Client: A tyrosine stands out on one helix of my target, an aminopeptidase from Bacillota. The target sequence is: MNLNRNLEKYAELAIKVGVNIQPGQILLIKSPIECADFARNALKEAYKCGAKNVYIEWSDEESTLIKYLYAPDEAFHEFPKWTAEQYVDIAKEGGHFYQSMPKIQIY

My starting design is a 92-residue minibinder: QPLPQTEEEIEEQLAEVYAFLRELEEEDDDEETEQVKAFLNSLLGQAQQRLMMVRSGDDDDEDEEPGVVVLQLNHAGVIVSVETYGDDDDDD

In silico complex, binder last:
């Protein structure tokens, strides 16, 4: 089986069927950095489905481990203000839509 | 922009998911393939429920919904959640 073709099809179905993105919506993809190929395919498919904008928030287990091993305790006490404001701004950009169909939820 | 989903569109999406599942069943199984199959089966269940709602004419419960969708992946590339983001009603 062609692994690249499977990845593209998996991303296509995840977006079309799973997310069921509607034209004009915003998609935020939260992805580990090692899954970048899937995340980029999902980003492409979301725009093809009419997404207004697509954002990717990367996570990195190696970076997390380095923080646990080397960071001072103070680094674990605060949630940065700019990170919280980012989510607020994305929510404002997305607004609300009127729809006649229920969304599909995935667990 | 495309119109909201119809019965025919949902049926086509189900057919695409079934076809991909059948392709994956013919491969040697590994942990990643099994996780993808589990996700695709979850998609089938939820899409089938949506199809039943559309067929019954019960397809517009809400006039308004949040404009942001959040897709969360785990380290194996499996989708673990799809949520609406910025739904202020839950935080009030």
């Amino acid at each position: 089986m062609n692994l690249n073709r499977n990845l593209e099809k998996y991303a296509e179905l995840a977006i079309k069927v799973g997310v069921n993105i509607q034209p004009g919506q915003i998609l935020l993809i939260k992805s580990p950095i090692e899954c970048a190929d899937f995340a980029r395919n999902a980003l492409k498919e979301a725009y093809k489905c009419g997404a207004k904008n697509v954002y990717i928030e990367w996570s990195d287990e190696e970076s997390t481990l380095i923080k646990y091993l080397y960071a001072p305790d103070e680094a674990f006490h605060e949630f940065p203000k700019w990170t919280a404001e980012q989510y607020v701004d994305i929510a404002k950009e997305g607004g609300h839509f009127y729809q006649s169909m229920p969304k599909i939820q995935i667990y | 922009q495309p119109l909201p989903q119809t019965e025919e569109e949902i049926e086509e999406q189900l057919a695409e998911v079934y076809a991909f599942l059948r392709e994956l069943e013919e491969e040697d199984d590994d942990e990643e393939t099994e996780q993808v199959k589990a996700f695709l089966n979850s998609l089938l269940g939820q899409a089938q429920q949506r199809l039943m709602m559309v067929r019954s004419g019960d397809d517009d419960d809400e006039d308004e919904e949040p404009g942001v969708v959040v897709l969360q992946l785990n380290h194996a590339g499996v989708i673990v959640s799809v949520e609406t983001y910025g739904d202020d009603d839950d935080d009030d």

Consultant: That tyrosine is target Y10, and the binder's V36 and F39 rest against it. The binder's helices cover neighboring target L13 and V17, while its first strand pairs with the target strand running from I26 to K30. All structures here are predicted, and every change in binding is a computer model's judgment rather than a measurement.

Client: What does Q46->E + A47->Y do in the binder's second helix?

Consultant: Predicted affinity falls. Y47 leans on target V17 and hydrogen-bonds to its backbone, but E46 only grazes target I104, and binder V17 loses target L13. A charge beside nonpolar surface or a crowding ring could be responsible. The starting design remains the current lead.

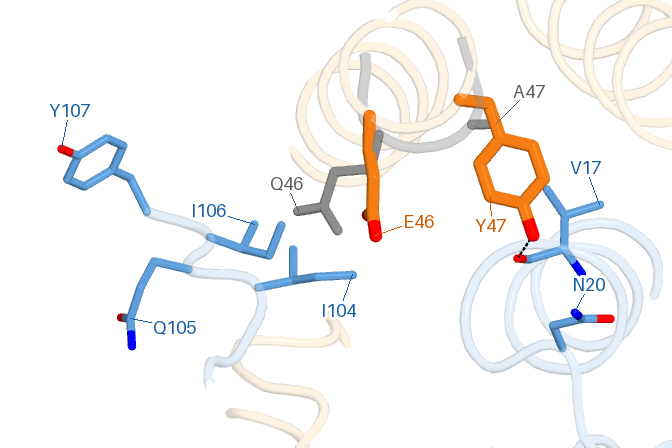
Q46->E + A47->Y near target V17 and I104, with old side chains gray, new ones orange and target residues blue. Dashes in these pictures mark polar contacts in a single prediction; some don't hold up in repeat predictions, and the text doesn't count them.

Client: And F39->W, in the same helix?

Consultant: Predicted affinity holds level. Phenylalanine touches target Y10 and A14, whereas tryptophan keeps only Y10, so the larger ring seems to add nothing. F39 stays.

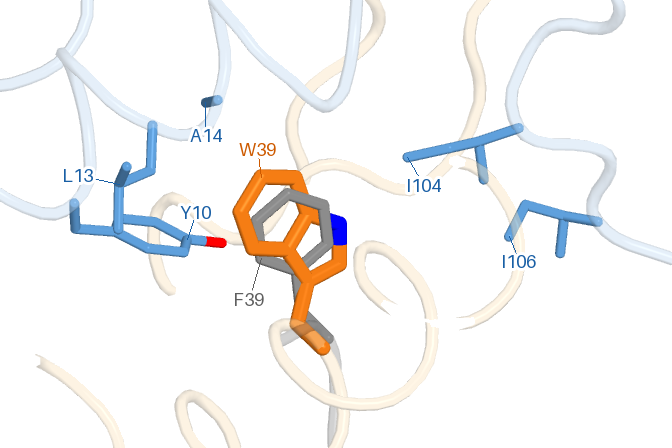
F39->W beside target Y10, L13 and A14.

Client: How about R50->Y + T84->V, in the second helix and second strand?

Consultant: That design is less likely to bind, by the model, and is dropped. R50 lies against target N20, while tyrosine meets target M101 instead. Position 84 has no lasting contact either way. Losing arginine's long polar reach may be the cost, though neither mutation is isolated.

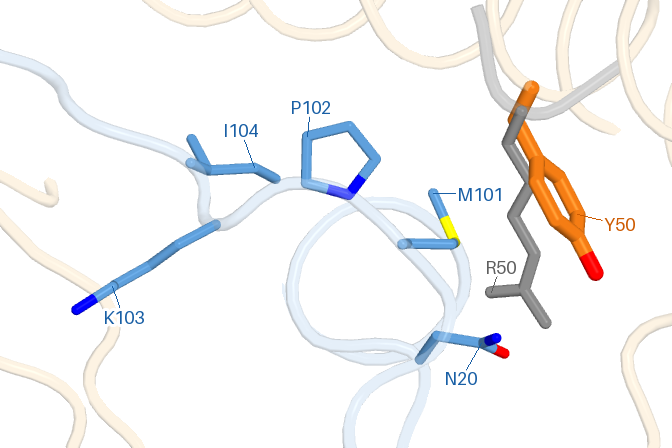
R50->Y with target N20 and M101.

Client: What about L40->F, in the second helix?

Consultant: The predicted affinity hardly moves. Leucine only brushes target L13, and phenylalanine settles against both L13 and Y10. However, binder V17 loses L13, which may cancel the gain. L40 stays.

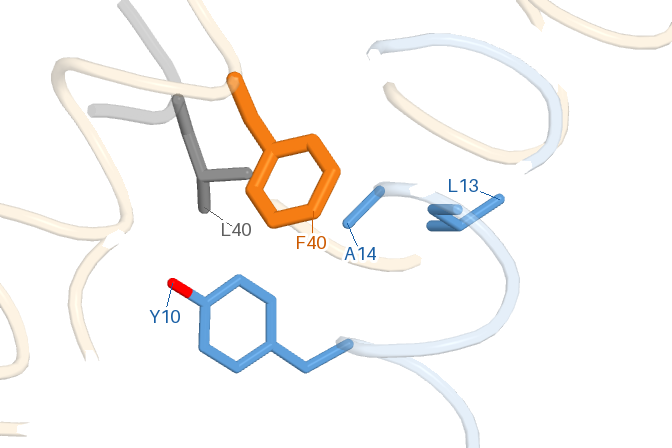
L40->F next to target Y10 and L13.

Client: And E65->P, in the loop before the first strand?

Consultant: The model sees no real difference in binding. Glutamate skims target Q25 and F97, and proline makes no lasting contact, so little is at stake. The current lead stands.

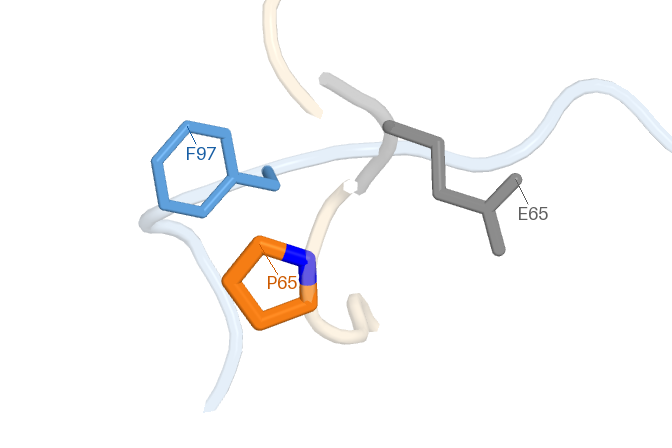
E65->P near target F97, with the old binder overlaid on the new pose.

Client: What does G67->R do in that loop?

Consultant: It is predicted to diminish binding, so glycine stays. The backbone hydrogen bond to target I26 survives, binder Q72 gains one to the backbone of target K30, and binder Y85 reaches target M101. These contacts don't explain the decline.

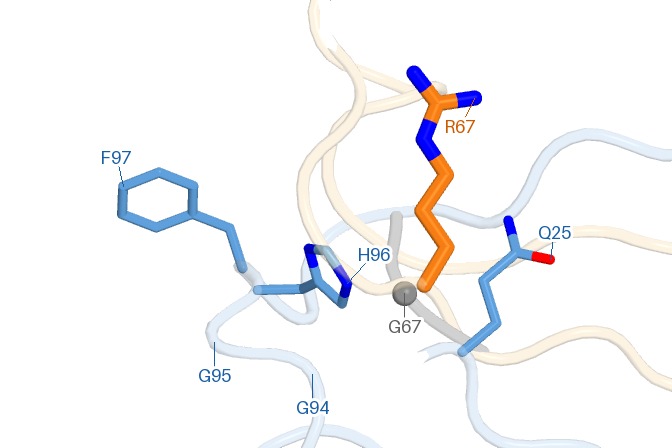
G67->R near target Q25, G94 and H96.

Client: How does P66->A + Y85->E fare, in that loop and the second strand?

Consultant: It is about as likely to bind, by the model, and isn't kept. A66 forms a backbone hydrogen bond with target Q25, which proline only skirts. Position 85 trades glancing contact with target Y87 and A91 for an equally faint touch on Y98.

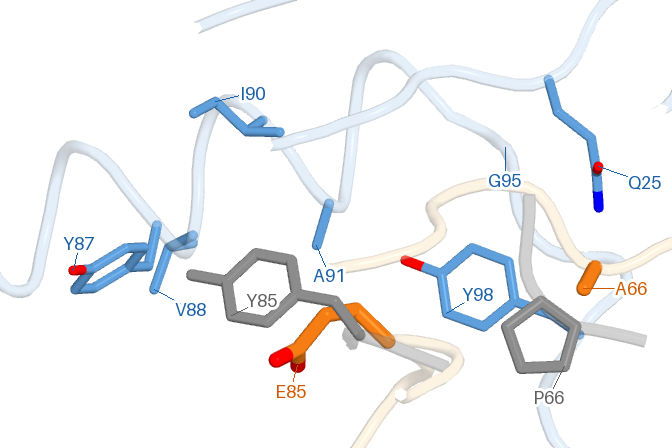
P66->A + Y85->E with target Q25, Y87, A91 and Y98.

Client: What about Q46->I, in the second helix?

Consultant: Predicted affinity rises, and this becomes the current lead. Glutamine has no stable partner, but isoleucine sits against target G18. Glycine has no side chain, so it plausibly leaves room for a branched, nonpolar group, which may suit this spot better than the earlier glutamate.

The pose also shifts. Binder R50 gains a hydrogen bond to the G18 backbone, and binder E16 moves away from the like charge of target E12. Binder V17 and F20 give up target L13 and N6, respectively.

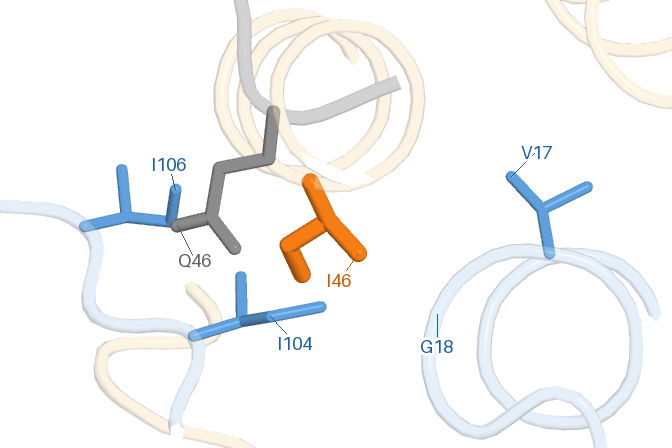
Q46->I beside target V17, G18 and I106, with the old binder overlaid on the new pose.

Client: And Q5->N + V82->I, in the first helix and second strand?

Consultant: Together they are predicted to diminish binding, so both are discarded. The shorter N5 keeps the hydrogen bond to target N20 but no longer nestles against it. I82 presses more closely than valine on target G18 and V19, and pairs backbones with target I104. Yet binder I46 loses G18, so the isoleucines may compete for space, although the shortening at position 5 could also matter.

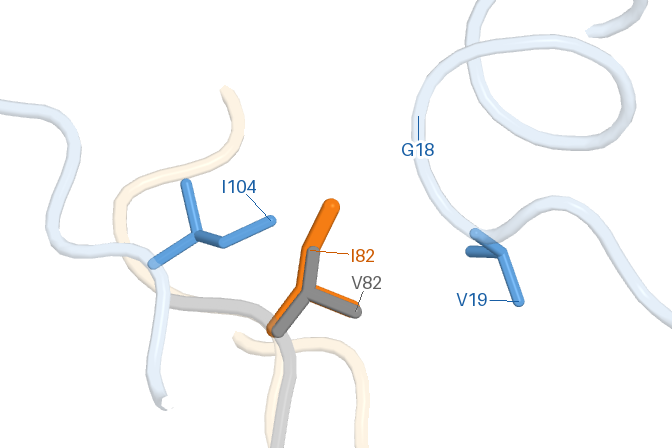
V82->I with target G18, V19 and I104.

Client: What of the loop mutations P2->N + E62->L?

Consultant: Predicted affinity is essentially unchanged, and the current lead stands. Either residue at position 2 just grazes target Q22 and P23, and the new leucine, like the glutamate, finds no partner.

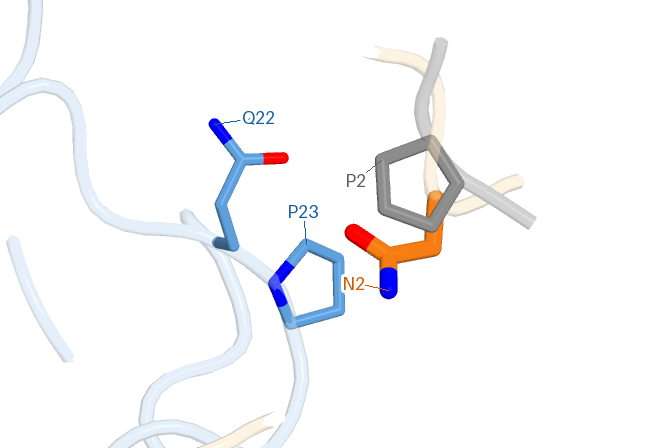
P2->N near target Q22 and P23.

Client: How about V80->P + T84->V, in the second strand and the loop before it?

Consultant: The pair is predicted to boost binding and joins I46 in the current lead. Neither old residue has a lasting contact. Now P80 fits against target C35 and F38, and V84 against target G18 and V19. Proline offers a rigid nonpolar ring, and valine replaces threonine's hydroxyl with a methyl, so both plausibly suit these greasy surfaces.

The pose shifts, with binder Q13 gaining a hydrogen bond to target N20, and L43 taking up target A14 as I79 leaves it. Neither mutation earns sole credit, and V84 makes no such contact in the earlier round with Y50.

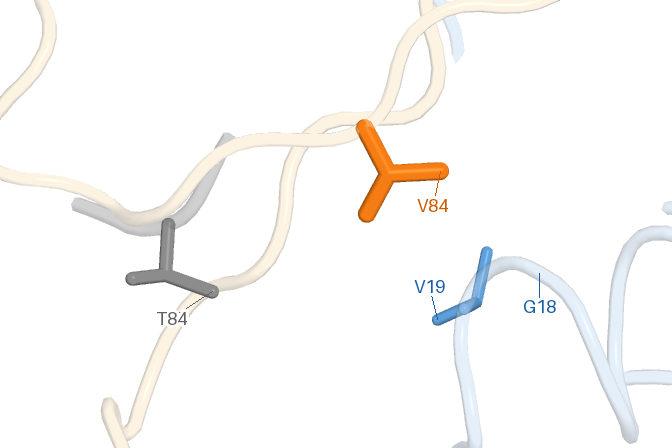
T84->V against target G18 and V19, with the old binder overlaid on the new pose.

Client: And G67->D + D91->N, in the loop before the first strand and in the tail?

Consultant: Binding is predicted to stay much the same, so neither is adopted. D67 keeps the backbone bond to target I26, and position 91 has no stable contact before or after.

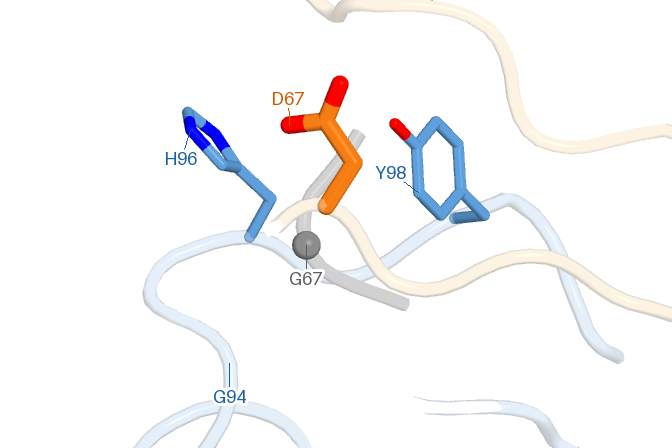
G67->D near target G94, H96 and Y98.

Client: What about G67->D alone?

Consultant: Predicted affinity is flat, and G67 stays. The bond to target I26 persists, though binder V68 loses target I90. Since aspartate is tolerated, arginine's trouble may be its length or positive charge, though it enters a different lead.

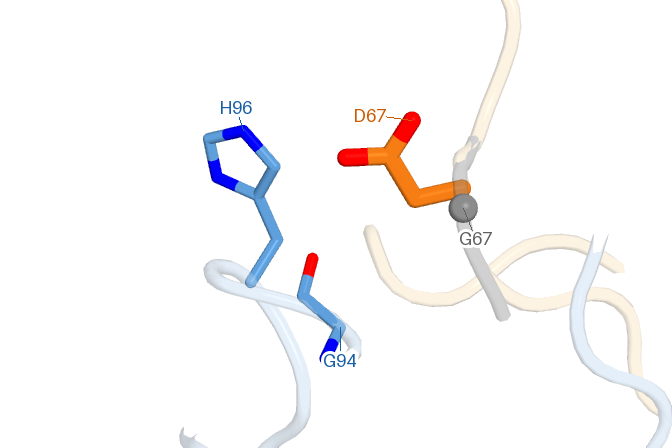
G67->D beside target G94 and H96.

Client: How does the loop mutation E65->P fare in the current lead?

Consultant: It leaves predicted binding where it is, and isn't kept. Glutamate brushes target Q25 and Q99, proline only Q25. The pose shifts and binder Q13 loses its hydrogen bond to target N20, apparently at little cost.

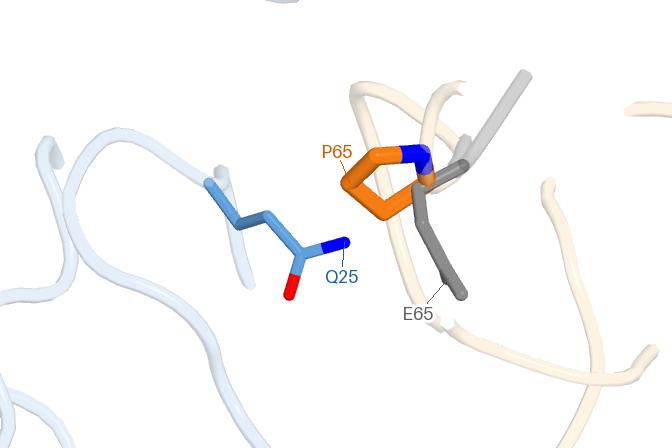
E65->P near target Q25.

Client: And D87->E, in the tail?

Consultant: No meaningful change in affinity is predicted. Aspartate only skims target H96, and the longer glutamate keeps the charge but loses that touch. D87 stays.

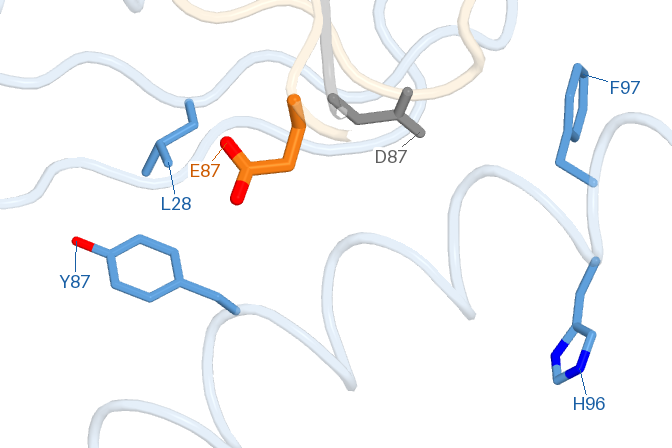
D87->E with target Y87, H96 and F97.

Client: What does D89->A do, further along?

Consultant: The design is neither more nor less likely to bind, by the model. Neither residue holds on to the target, so this charge seems dispensable. The current lead stands.

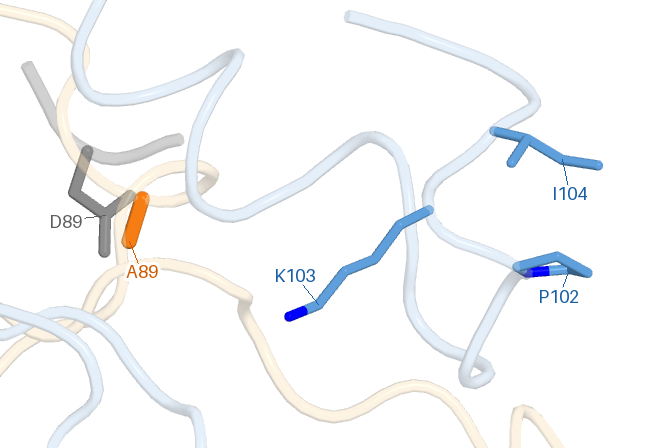
D89->A near target P102, K103 and I104.

Client: And D92->Q, at the binder's tip?

Consultant: Predicted affinity is steady, and D92 stays. Acid and amide alike lack a lasting target contact.

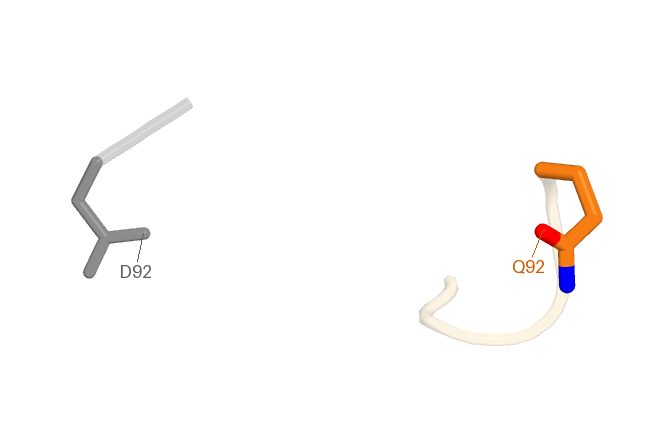
D92->Q, with the old binder overlaid on the new pose and no target residue close enough to draw.

Client: Which design comes out best overall?

Consultant: The one carrying Q46->I + V80->P + T84->V. It is far more likely to bind than the starting design, by the model, and its predicted interface is confident. Its sequence is: QPLPQTEEEIEEQLAEVYAFLRELEEEDDDEETEQVKAFLNSLLGIAQQRLMMVRSGDDDDEDEEPGVVVLQLNHAGVIPSVEVYGDDDDDD

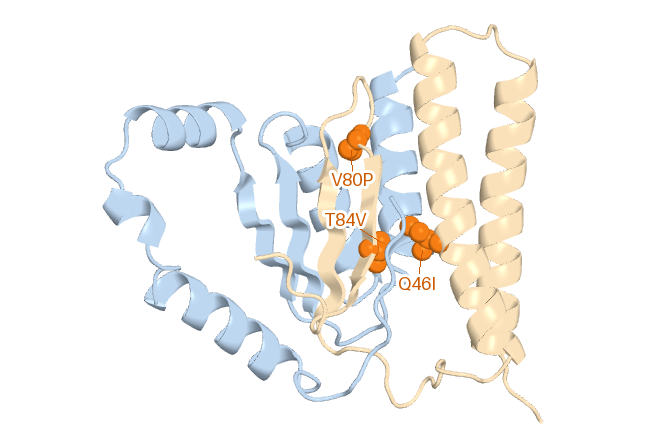
The final complex, with the target pale blue, the binder pale orange and side chains that differ from the start as orange spheres.

Client: So what does this target want from a binder?

Consultant: The predictions favor nonpolar coverage around a paired strand. Binder residues 67 to 73 supply backbone hydrogen bonds to target I26, L28 and K30, with valines and leucines filling in alongside. Binder F20, V36, F39 and L43 cover the target helix around Y10, L13 and A14.

The predicted gains come with compact nonpolar side chains: isoleucine at 46 over target G18, and, as a pair, proline at 80 by target C35 and F38 with valine at 84 by G18 and V19. Long polar side chains at binder 13 and 50 suit target N20 and the exposed backbone from K16 to G18.

The predictions argue against arginine at 67 and against the combinations E46 with Y47, Y50 with V84, and N5 with I82. Extra bulk at 39 or 40 brings no predicted benefit, nor do the mutations at 65 or in the acidic tail.